# Designing a minibinder against an alphaproteobacterial TGS domain-containing protein

The target is a TGS domain-containing protein from an Alphaproteobacteria bacterium; the sequence shown may be one domain of it.

Target sequence: MKDIGLNKTGINKLIREGYDLLKLETFFTSGPKESRAWTIKKNTPAPKAASIIHTDFEKNFIRAEAVTCEDFIKYGSAEKCKENGKLRIEGKDYVVKDGDVLYFRVNP

Starting binder, 66 residues: GSEEDRAERAFELMEKYAEKGYKVTPESTKDNPSFVFDNTGPGGSKSESIKAAKEFIEELLRIFLQ

Predicted starting complex, target first:
């Protein structure tokens, strides 16, 4: 039997995360196994945003490849977005915009 | 209260996406919440997963803005 009821801890966590989203921006990543929605503070530069994924990404940051969600959905992939002139190459001073689909290029 | 009602609507939203084949798991650290859209959904399409993620976030925000 599946229990779909929320317990007190689960309810409080969901409420907190919902209200946190109101104060944050969201960017997306699209990998081979999953897509993720990541949250960051407003006015976060790209290397700092990359650190949310892995702590090493900030210091190893080379560039961000950015596409809007709308273009990603319209063209089907970042590669198709590039072919249509919609993929942006952004450096370390780029402030991440809400709704960006990002791929971070970092030093291994 | 109304916060409990919002939490129930958020849970129902997560169930809606699970029925579409997306496992929506809120992964929270003490700093930043994130939401995983497992690509085990139908077709495994990257554009459909991003569409689902974008729509989920927009719907979730609407729940807590009202």
């Amino acid at each position: 039997m599946k229990d779909i009821g929320l317990n007190k801890t689960g309810i409080n966590k969901l409420i907190r995360e919902g209200y946190d989203l109101l104060k944050l921006e969201t960017f997306f990543t699209s990998g081979p196994k999953e897509s993720r929605a990541w949250t960051i503070k407003k006015n976060t530069p790209a290397p700092k945003a990359a650190s949310i994924i892995h702590t090493d990404f900030e210091k190893n940051f080379i560039r961000a490849e950015a596409v809007t969600c709308e273009d990603f959905i319209k063209y089907g992939s970042a590669e198709k977005c590039k072919e249509n002139g919609k993929l942006r190459i952004e450096g370390k001073d780029y402030v991440v915009k809400d709704g960006d689909v990002l791929y971070f290029r970092v030093n291994p | 209260g109304s916060e409990e009602d919002r939490a129930e609507r958020a849970f129902e939203l997560m169930e809606k996406y699970a029925e579409k084949g997306y496992k929506v798991t809120p992964e929270s650290t003490k700093d930043n919440p994130s939401f995983v859209f497992d690509n085990t959904g139908p077709g495994g399409s990257k554009s459909e997963s991003i569409k689902a993620a974008k729509e989920f976030i927009e719907e979730l925000l609407r729940i807590f803005l009202q």

The structures, and every judgement of stronger or weaker binding, came from a structure prediction model's scoring of the interface; nothing was measured in the lab.

## Helix 2 beside the target's Phe72

Trial 1 made two mutations in the binder's second helix, Ser47Pro and Lys54Arg. The starting design served as the first reference, meaning the best design so far. In it, Ser47 lay against the target's Phe72 and Gly76, and Lys54 against the target's Cys69. The pair is predicted to bind more tightly, so Pro47 and Arg54 were carried forward into the reference. Both new residues kept their predecessors' neighbours, while the binder's unchanged Asn39 gained hydrogen bonds to the target's Ser35 and the backbone of its Glu34. Proline is less polar than serine, which may suit Phe72, but the two mutations were not separated.

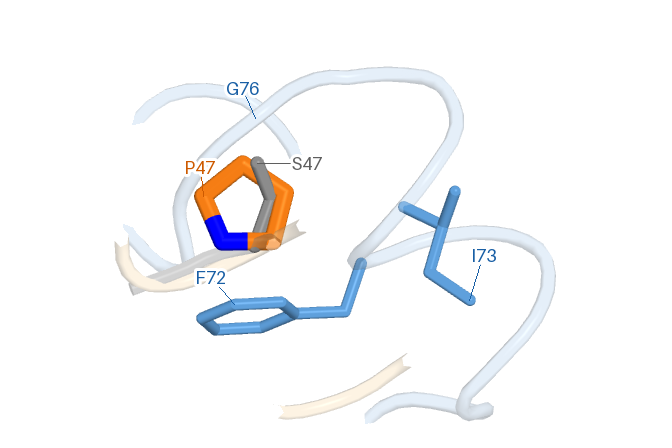
Ser47Pro, with the old side chain in gray, the new one in orange and the target's Phe72, Ile73 and Gly76 in blue. Throughout, dashed lines are the polar contacts of just the one model drawn; only those that persist from model to model count as bonds in the text.

## Helix 1, strand 2 and the end of helix 2

Trial 2 combined Phe11Lys, Asp31Gly, Ser34Ala and Glu58Lys. In the reference, Phe11 on helix 1 packed against the target's Leu6 and Ile11, and Ser34 on strand 2 against its Arg36 and Trp38. Asp31, in a loop, and Glu58, on helix 2, had no lasting contact with the target. Predicted binding was weaker, and the reference stood. Lys11 only grazed Ile11, and Ala34 kept Trp38 but lost Arg36. A charged lysine is probably a poor replacement for phenylalanine on this nonpolar patch, though four changes came together.

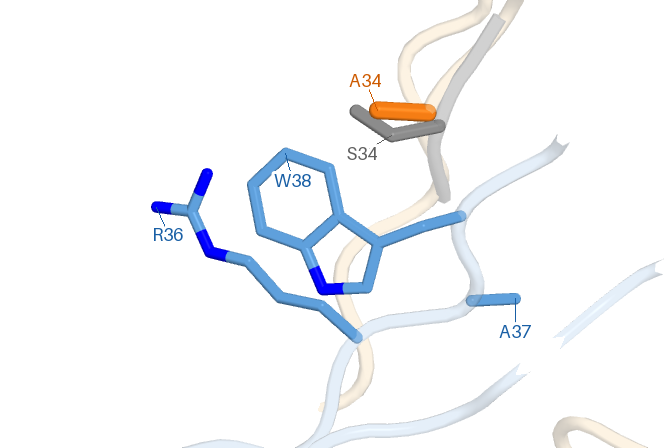
Ser34Ala, with the target's Arg36, Ala37 and Trp38.

Trial 3 tested Phe11Val, Val36His, Pro47Phe and Phe64Leu. Val36, on strand 2, rested on the target's Glu34 and Arg36. Phe64, near the end of helix 2, covered the target's Ile15, Gly18, Tyr19 and Leu22. The modelled interaction became much weaker, and the reference was kept. Val11 held Ile11 but not Leu6, and Leu64 lost Tyr19 and Leu22. Phe47 left Phe72 for Ile73, while His36 added a hydrogen bond to Glu34. The smaller side chains at 11 and 64 probably cover less nonpolar surface, but no single mutation can be blamed.

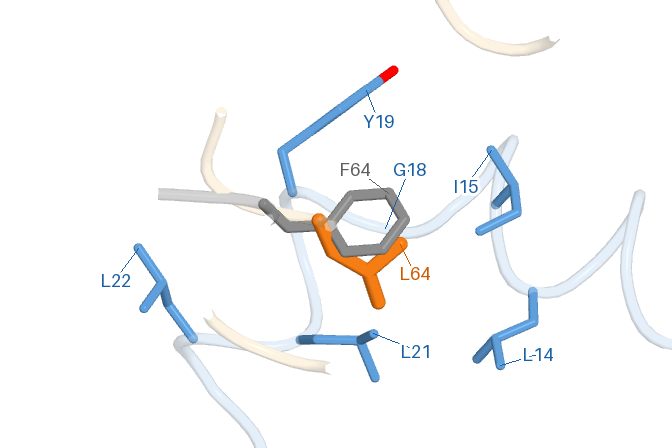
Phe64Leu, with the target's Leu14, Ile15, Gly18, Tyr19, Leu21 and Leu22.

Trial 4 paired Ser34Val with Ile50Leu. Ile50, in the middle of helix 2, was surrounded by the target's Phe28, Ser30, Ser35, Cys69, Phe72, Ile73 and Val101. The pair is predicted to diminish binding, so neither mutation was retained. Val34 kept both of serine's neighbours. Leu50 stayed on Phe28, Cys69, Phe72 and Val101 but no longer packed against Ser30, Ser35 or Ile73, although its backbone formed a hydrogen bond to Ser35. Leucine is as greasy as isoleucine but branched differently, so shape may matter here.

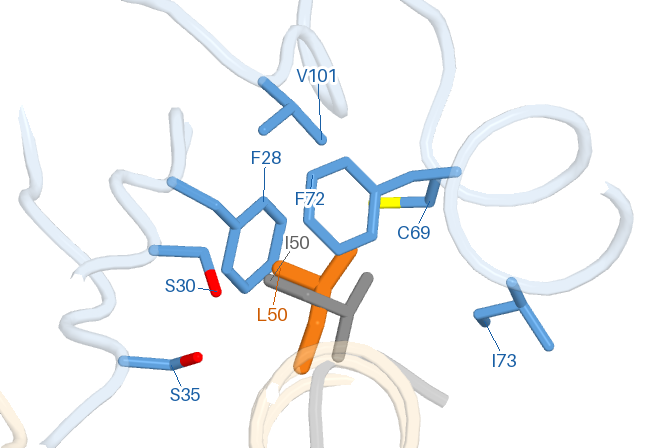
Ile50Leu, with the target's Phe28, Ser30, Ser35, Cys69, Phe72, Ile73 and Val101.

## The loop after strand 2

Trial 5 introduced Ala7Thr, Phe11Arg, Phe37Leu and Asn39Ser. Ala7 on helix 1 touched the target's Ile15, and Phe37 on strand 2 both packed against and backbone-paired with its Ser35. Asn39, in the loop after that strand, was a hub. Its side chain formed hydrogen bonds to Ser35 and to the backbone of Gly31 and Glu34, its backbone paired with Lys33, and it packed on Lys33 and Glu34, all on the target. Binding is predicted to be weaker, and the reference did not change. The whole pose shifted. Thr7 kept Ile15, Leu37 kept only its backbone pairing, Arg11 sat near the target's like-charged Lys8, and Ser39 just brushed Lys33 and Glu34. Serine lacks asparagine's amide, which may explain the lost hydrogen bonds.

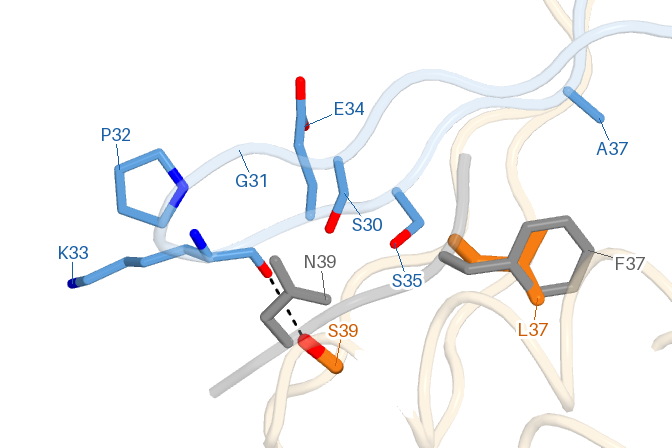
Asn39Ser and Phe37Leu, with the target's Ser30, Gly31, Pro32, Lys33, Glu34, Ser35 and Ala37.

Trial 6 tried Asp31Tyr and Pro47Lys, the first at a loop position without a stable partner, the second where proline met the target's Phe72 and Gly76. The modelled interaction weakened, and both were dropped. Tyr31 found no stable partner either. Lys47 held Gly76 and reached Ile73 but lost Phe72, perhaps because a charged side chain suits that aromatic neighbour less well than proline does.

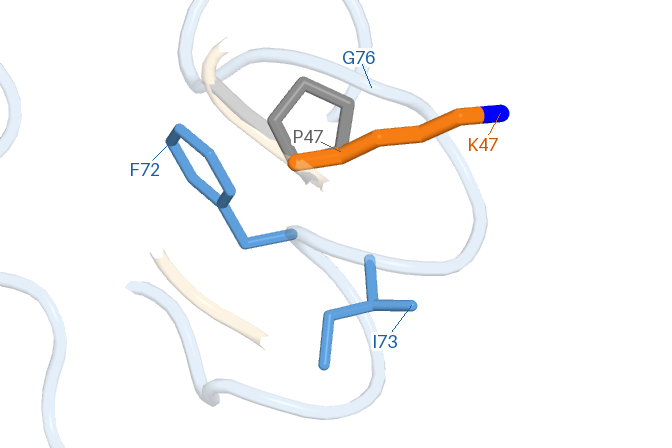
Pro47Lys, with the target's Phe72, Ile73 and Gly76.

Trial 7 brought together Val36Trp, Asn39Ile, Arg54Leu and Leu61Phe. Val36 touched the target's Glu34 and Arg36, Asn39 held its hydrogen-bonding network, Arg54 lay on Cys69, and Leu61 on helix 2 packed against the target's Leu21 and Leu22. Predicted binding was far weaker, and the reference remained. The model could not place this variant reliably, so its new contacts cannot be read. Isoleucine's side chain cannot form hydrogen bonds as asparagine's does, which may have contributed.

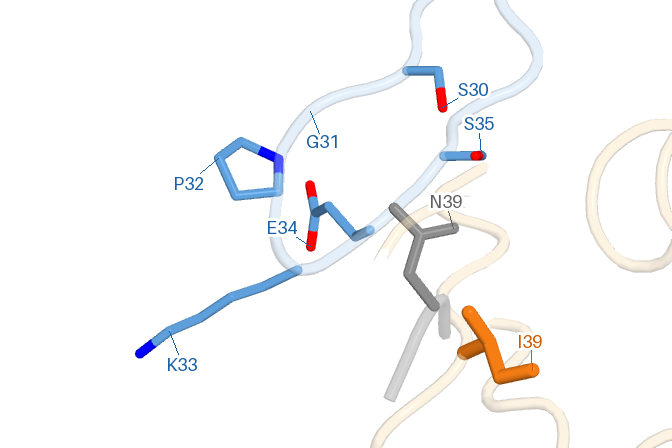
Asn39Ile, laid onto the earlier design's pose, with the target's Ser30, Gly31, Pro32, Lys33, Glu34 and Ser35.

## The target's Leu21 and Leu22

Trial 8 made the mutations Arg6Glu, Ala10Ile, Asp38Glu and Leu61Val. On helix 1, Arg6 formed a hydrogen bond to the target's Tyr19 and Ala10 packed on its Leu14. Asp38, on strand 2, was marginally in touch with the target's Lys33, and Leu61 lay on Leu21 and Leu22. Predicted binding was essentially unchanged, and the reference was kept. Glu6 had no stable contact, Ile10 moved to the target's Ile15, Glu38 came near the like-charged Glu34, and Val61 merely skimmed its two leucines. The contacts do not show why these losses cost so little; the larger nonpolar side chain at 10 may have compensated.

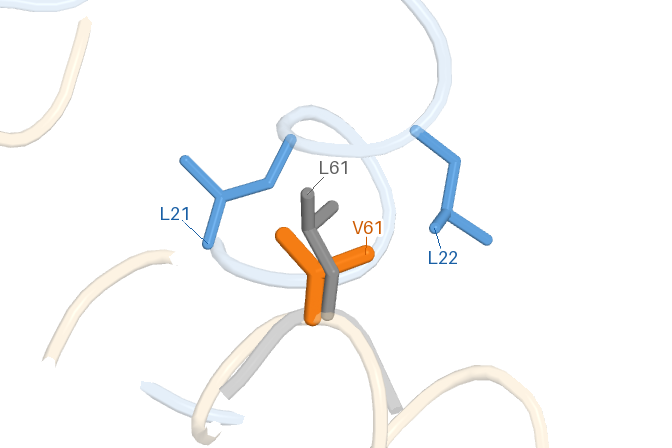
Leu61Val, with the target's Leu21 and Leu22.

Trial 9 tested Asn32Ala, Pro33Leu, Ser49Thr and Leu61Ile. Asn32 on strand 2 formed a side-chain hydrogen bond to the backbone of the target's Thr39 and packed on Thr39 and Ile52. Its neighbour Pro33 touched the target's Glu17 and Thr39 and shared backbone hydrogen bonds with Thr39. Ser49, on helix 2, sat at the margin of the target's Ser35. Again the model saw no real difference, and the reference stood. The pose shifted: Ala32 kept only Ile52, Leu33 kept its backbone bonds but packed on the target's Gly10 and Leu14, Thr49 behaved like serine, and Ile61 kept Leu21 alone. Leucine's new nonpolar contacts may have offset the hydrogen bond lost at 32.

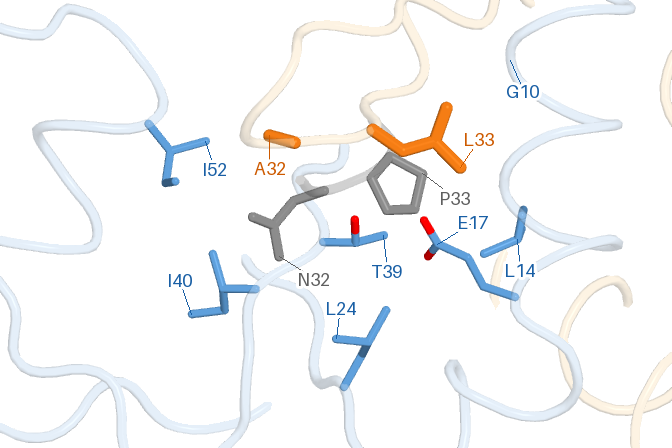
Pro33Leu and Asn32Ala, with the target's Gly10, Leu14, Glu17, Leu24, Thr39, Ile40 and Ile52.

## The loop, strand 2 and helix 2 together

Trial 10 joined Asn39Tyr to Lys46Val. Asn39 still held its network in the reference, and Lys46, at the start of helix 2, packed on the target's Phe72. The modelled interaction became much weaker, and neither was adopted. Tyr39 touched only Glu34, Val46 had no stable contact, and the binder's unchanged Ile50 came away from the target's Phe28. Tyrosine has no amide with which to replace asparagine's hydrogen bonds, a likely part of the loss.

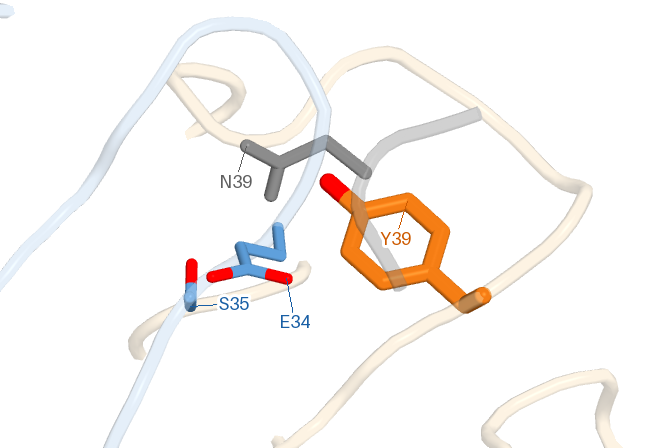
Asn39Tyr, with the old binder laid onto the new pose and the target's Glu34 and Ser35.

Trial 11 combined Phe11Arg, Phe35Leu, Val36Ala and Phe64Pro. Phe35, on strand 2, packed against and backbone-paired with the target's Ala37; the other three held the contacts already described. The set is predicted to bind more weakly, and the reference was unchanged. In a shifted pose, Arg11 again lay near the target's Lys8, Leu35 kept its backbone pairing but packed on Leu14, Ala36 was only loosely in contact, and Pro64 grazed Tyr19. Losing the large aromatic side chain at 64 probably exposed nonpolar surface, though its share cannot be isolated.

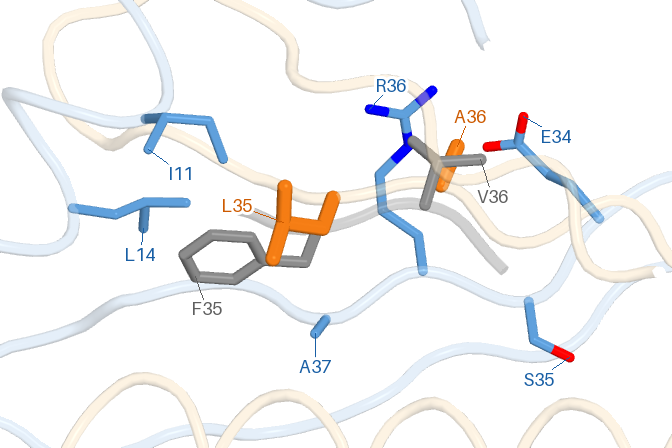
Phe35Leu and Val36Ala, with the target's Ile11, Leu14, Glu34, Ser35, Arg36 and Ala37.

Trial 12 paired Asn39Lys with Leu61Tyr, again changing the loop hub and the residue facing the target's Leu21 and Leu22. Predicted binding was weaker, so the reference kept Asn39 and Leu61. Lys39 had no stable contact. Tyr61 stayed on Leu21 and gained a hydrogen bond to the target's Thr26, which probably did not make up for the loss of asparagine's network.

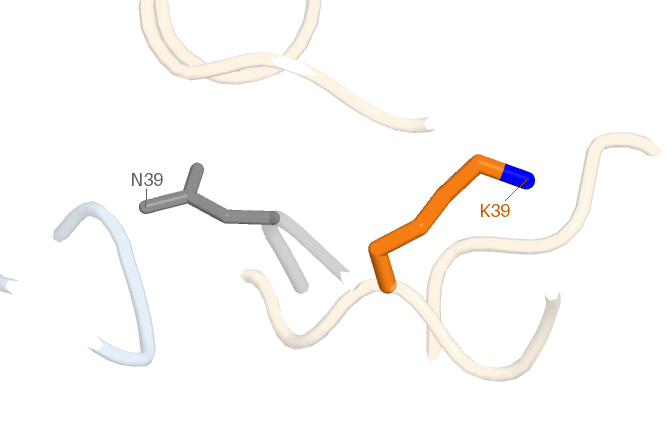
Asn39Lys, with the old binder laid onto the new pose and no target residue close enough to be drawn.

## Strand 1, the neighbouring loop and helix 2

Trial 13 made the mutations Thr29Ala, Asp31Gly, Lys46Gln and Lys51Arg. Thr29 on strand 1 formed a side-chain hydrogen bond to the backbone of the target's Ile52. Asp31 had no stable partner, while Lys46 and Lys51 on helix 2 packed on the target's Phe72 and Ile73. The combination is predicted to boost binding, and all four mutations joined the reference. Ala29 now packed on the target's Trp38, and Arg51 kept Ile73. Gln46 kept Phe72, added the target's Gly31 and formed a hydrogen bond to the backbone of its Ser30. The binder's unchanged Lys30 gained contacts with the target's Ser51 and Ile52. Glutamine's neutral amide can both pack and hydrogen bond, a plausible benefit, but the four effects were not separated.

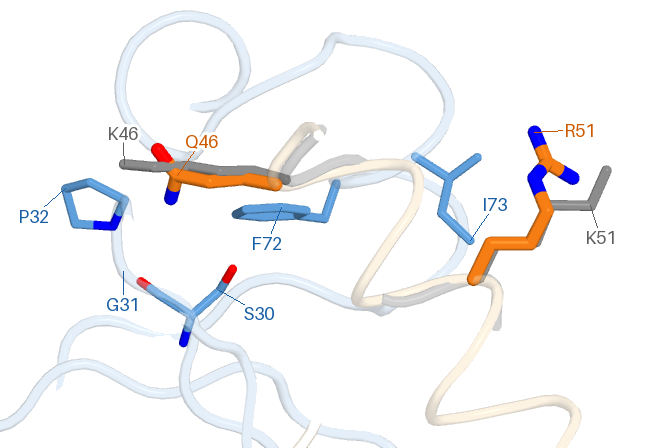
Lys46Gln and Lys51Arg, with the target's Ser30, Gly31, Pro32, Phe72 and Ile73.

Trial 14 tested Ala29Pro and Thr40Asn. Ala29 lay on the target's Trp38, and Thr40, in the loop after strand 2, on its Lys33. Binding is predicted to be weaker, and the reference was retained. Pro29 left Trp38 and only brushed Ile52, Asn40 had no stable contact, and the binder's Lys30 lost its hold on Ser51. Proline's rigid ring may have disturbed this stretch.

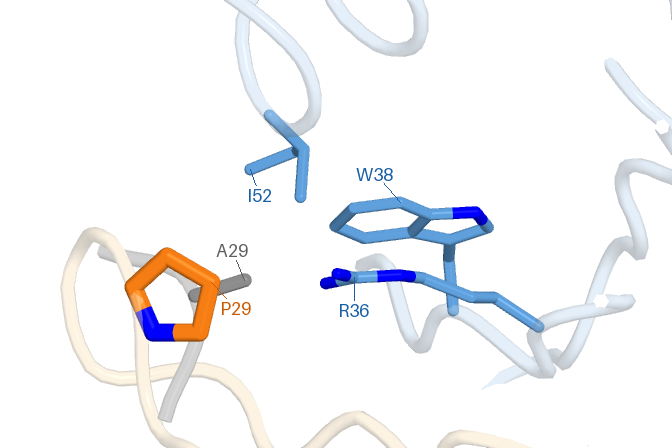
Ala29Pro, with the target's Arg36, Trp38 and Ile52.

Trial 15 introduced Glu3Met and Pro26Asp. Glu3 on helix 1 packed on the target's Ile15 and Tyr19; Pro26 on strand 1 was barely within reach of its Glu17. The modelled interaction got weaker, and neither mutation was kept. Met3 held Ile15 but lost Tyr19. Asp26 formed side-chain hydrogen bonds to the backbone of the target's Thr9, Gly10 and Ile11, yet the binder's Arg6 lost its hydrogen bond to Tyr19 and Phe11 lost Leu6. The losses along helix 1 may have outweighed the new polar contacts.

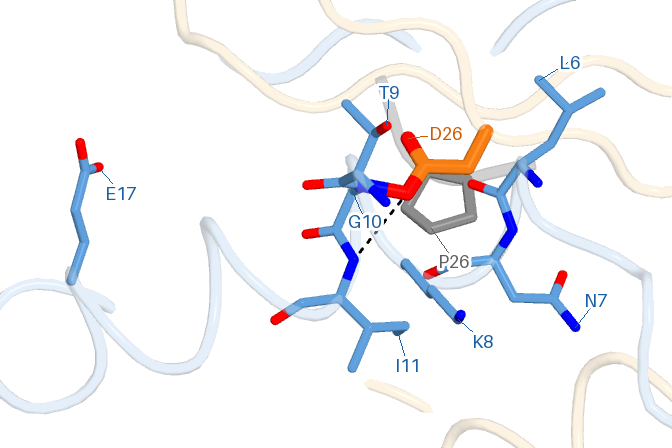
Pro26Asp, with the target's Leu6, Asn7, Lys8, Thr9, Gly10, Ile11 and Glu17.

Trial 16 combined Ala10Ser and Lys30Glu. Ala10 packed on the target's Leu14. Lys30, in the loop between the strands, formed hydrogen bonds to Thr55 and the backbone of Ser51 and packed on Ser51, Ile52 and Thr55. The pair is predicted to diminish binding, so the reference stayed as it was. Neither new residue had a stable contact. Glutamate is shorter than lysine and oppositely charged, so it probably could not take over lysine's role.

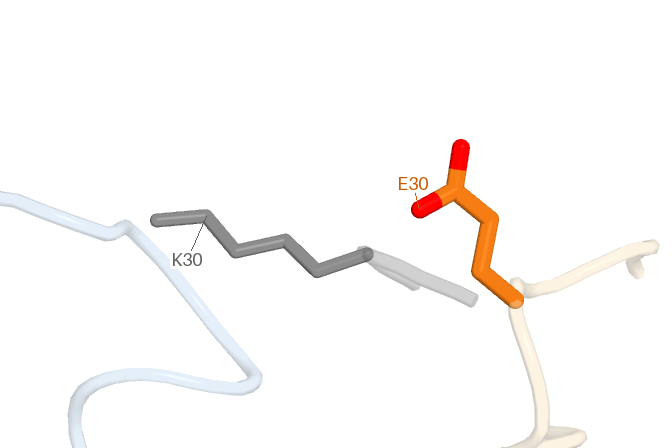
Lys30Glu, with the old binder laid onto the new pose and no target residue close enough to be drawn.

## The best design

The best design overall is the reference set in trial 13. It carries Thr29Ala, Asp31Gly, Lys46Gln, Ser47Pro, Lys51Arg and Lys54Arg, and is predicted to bind far more tightly than the starting design.

Final binder: GSEEDRAERAFELMEKYAEKGYKVTPESAKGNPSFVFDNTGPGGSQPESIRAAREFIEELLRIFLQ

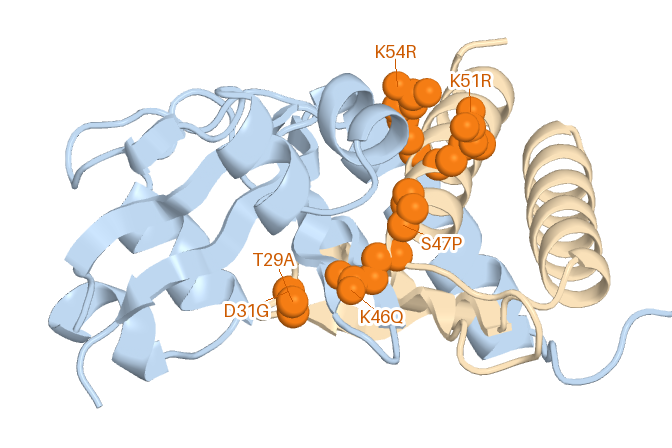
The whole final complex, with the target in pale blue, the binder in pale orange and the side chains that differ from the start as orange spheres.

## What this target wants from a binder

The predictions favor large nonpolar side chains at two positions on the helices. Phe11 faces the target's Leu6 and nearby Ile4 or Ile11, and Phe64 covers Ile15, Gly18, Tyr19 and Leu22. Every replacement tried at either position came in a weaker combination. A positive charge at 11 looks especially unsuitable, with the target's Lys8 close by.

Along helix 2, they favor Ile50 in its nonpolar pocket, proline at 47 beside Phe72, and glutamine at 46, which can pack and hydrogen bond at once. Position 61 accepted valine or isoleucine in mixed sets without a clear change, so a modest nonpolar side chain seems sufficient there.

In the loop after strand 2, they favor asparagine at 39, whose amide bonds to the target around Glu34. Serine, isoleucine, tyrosine and lysine all appeared in weaker sets, two of them much weaker. Lys30 also appears worth keeping for its contacts with Ser51, Ile52 and Thr55, as does a small alanine at 29 against Trp38.

What to avoid, on this evidence, is charge on the nonpolar patches, shrinking the large aromatics, and trading the Asn39 network for bulk. Most mutations were tested in groups, so these are preferences to test one at a time.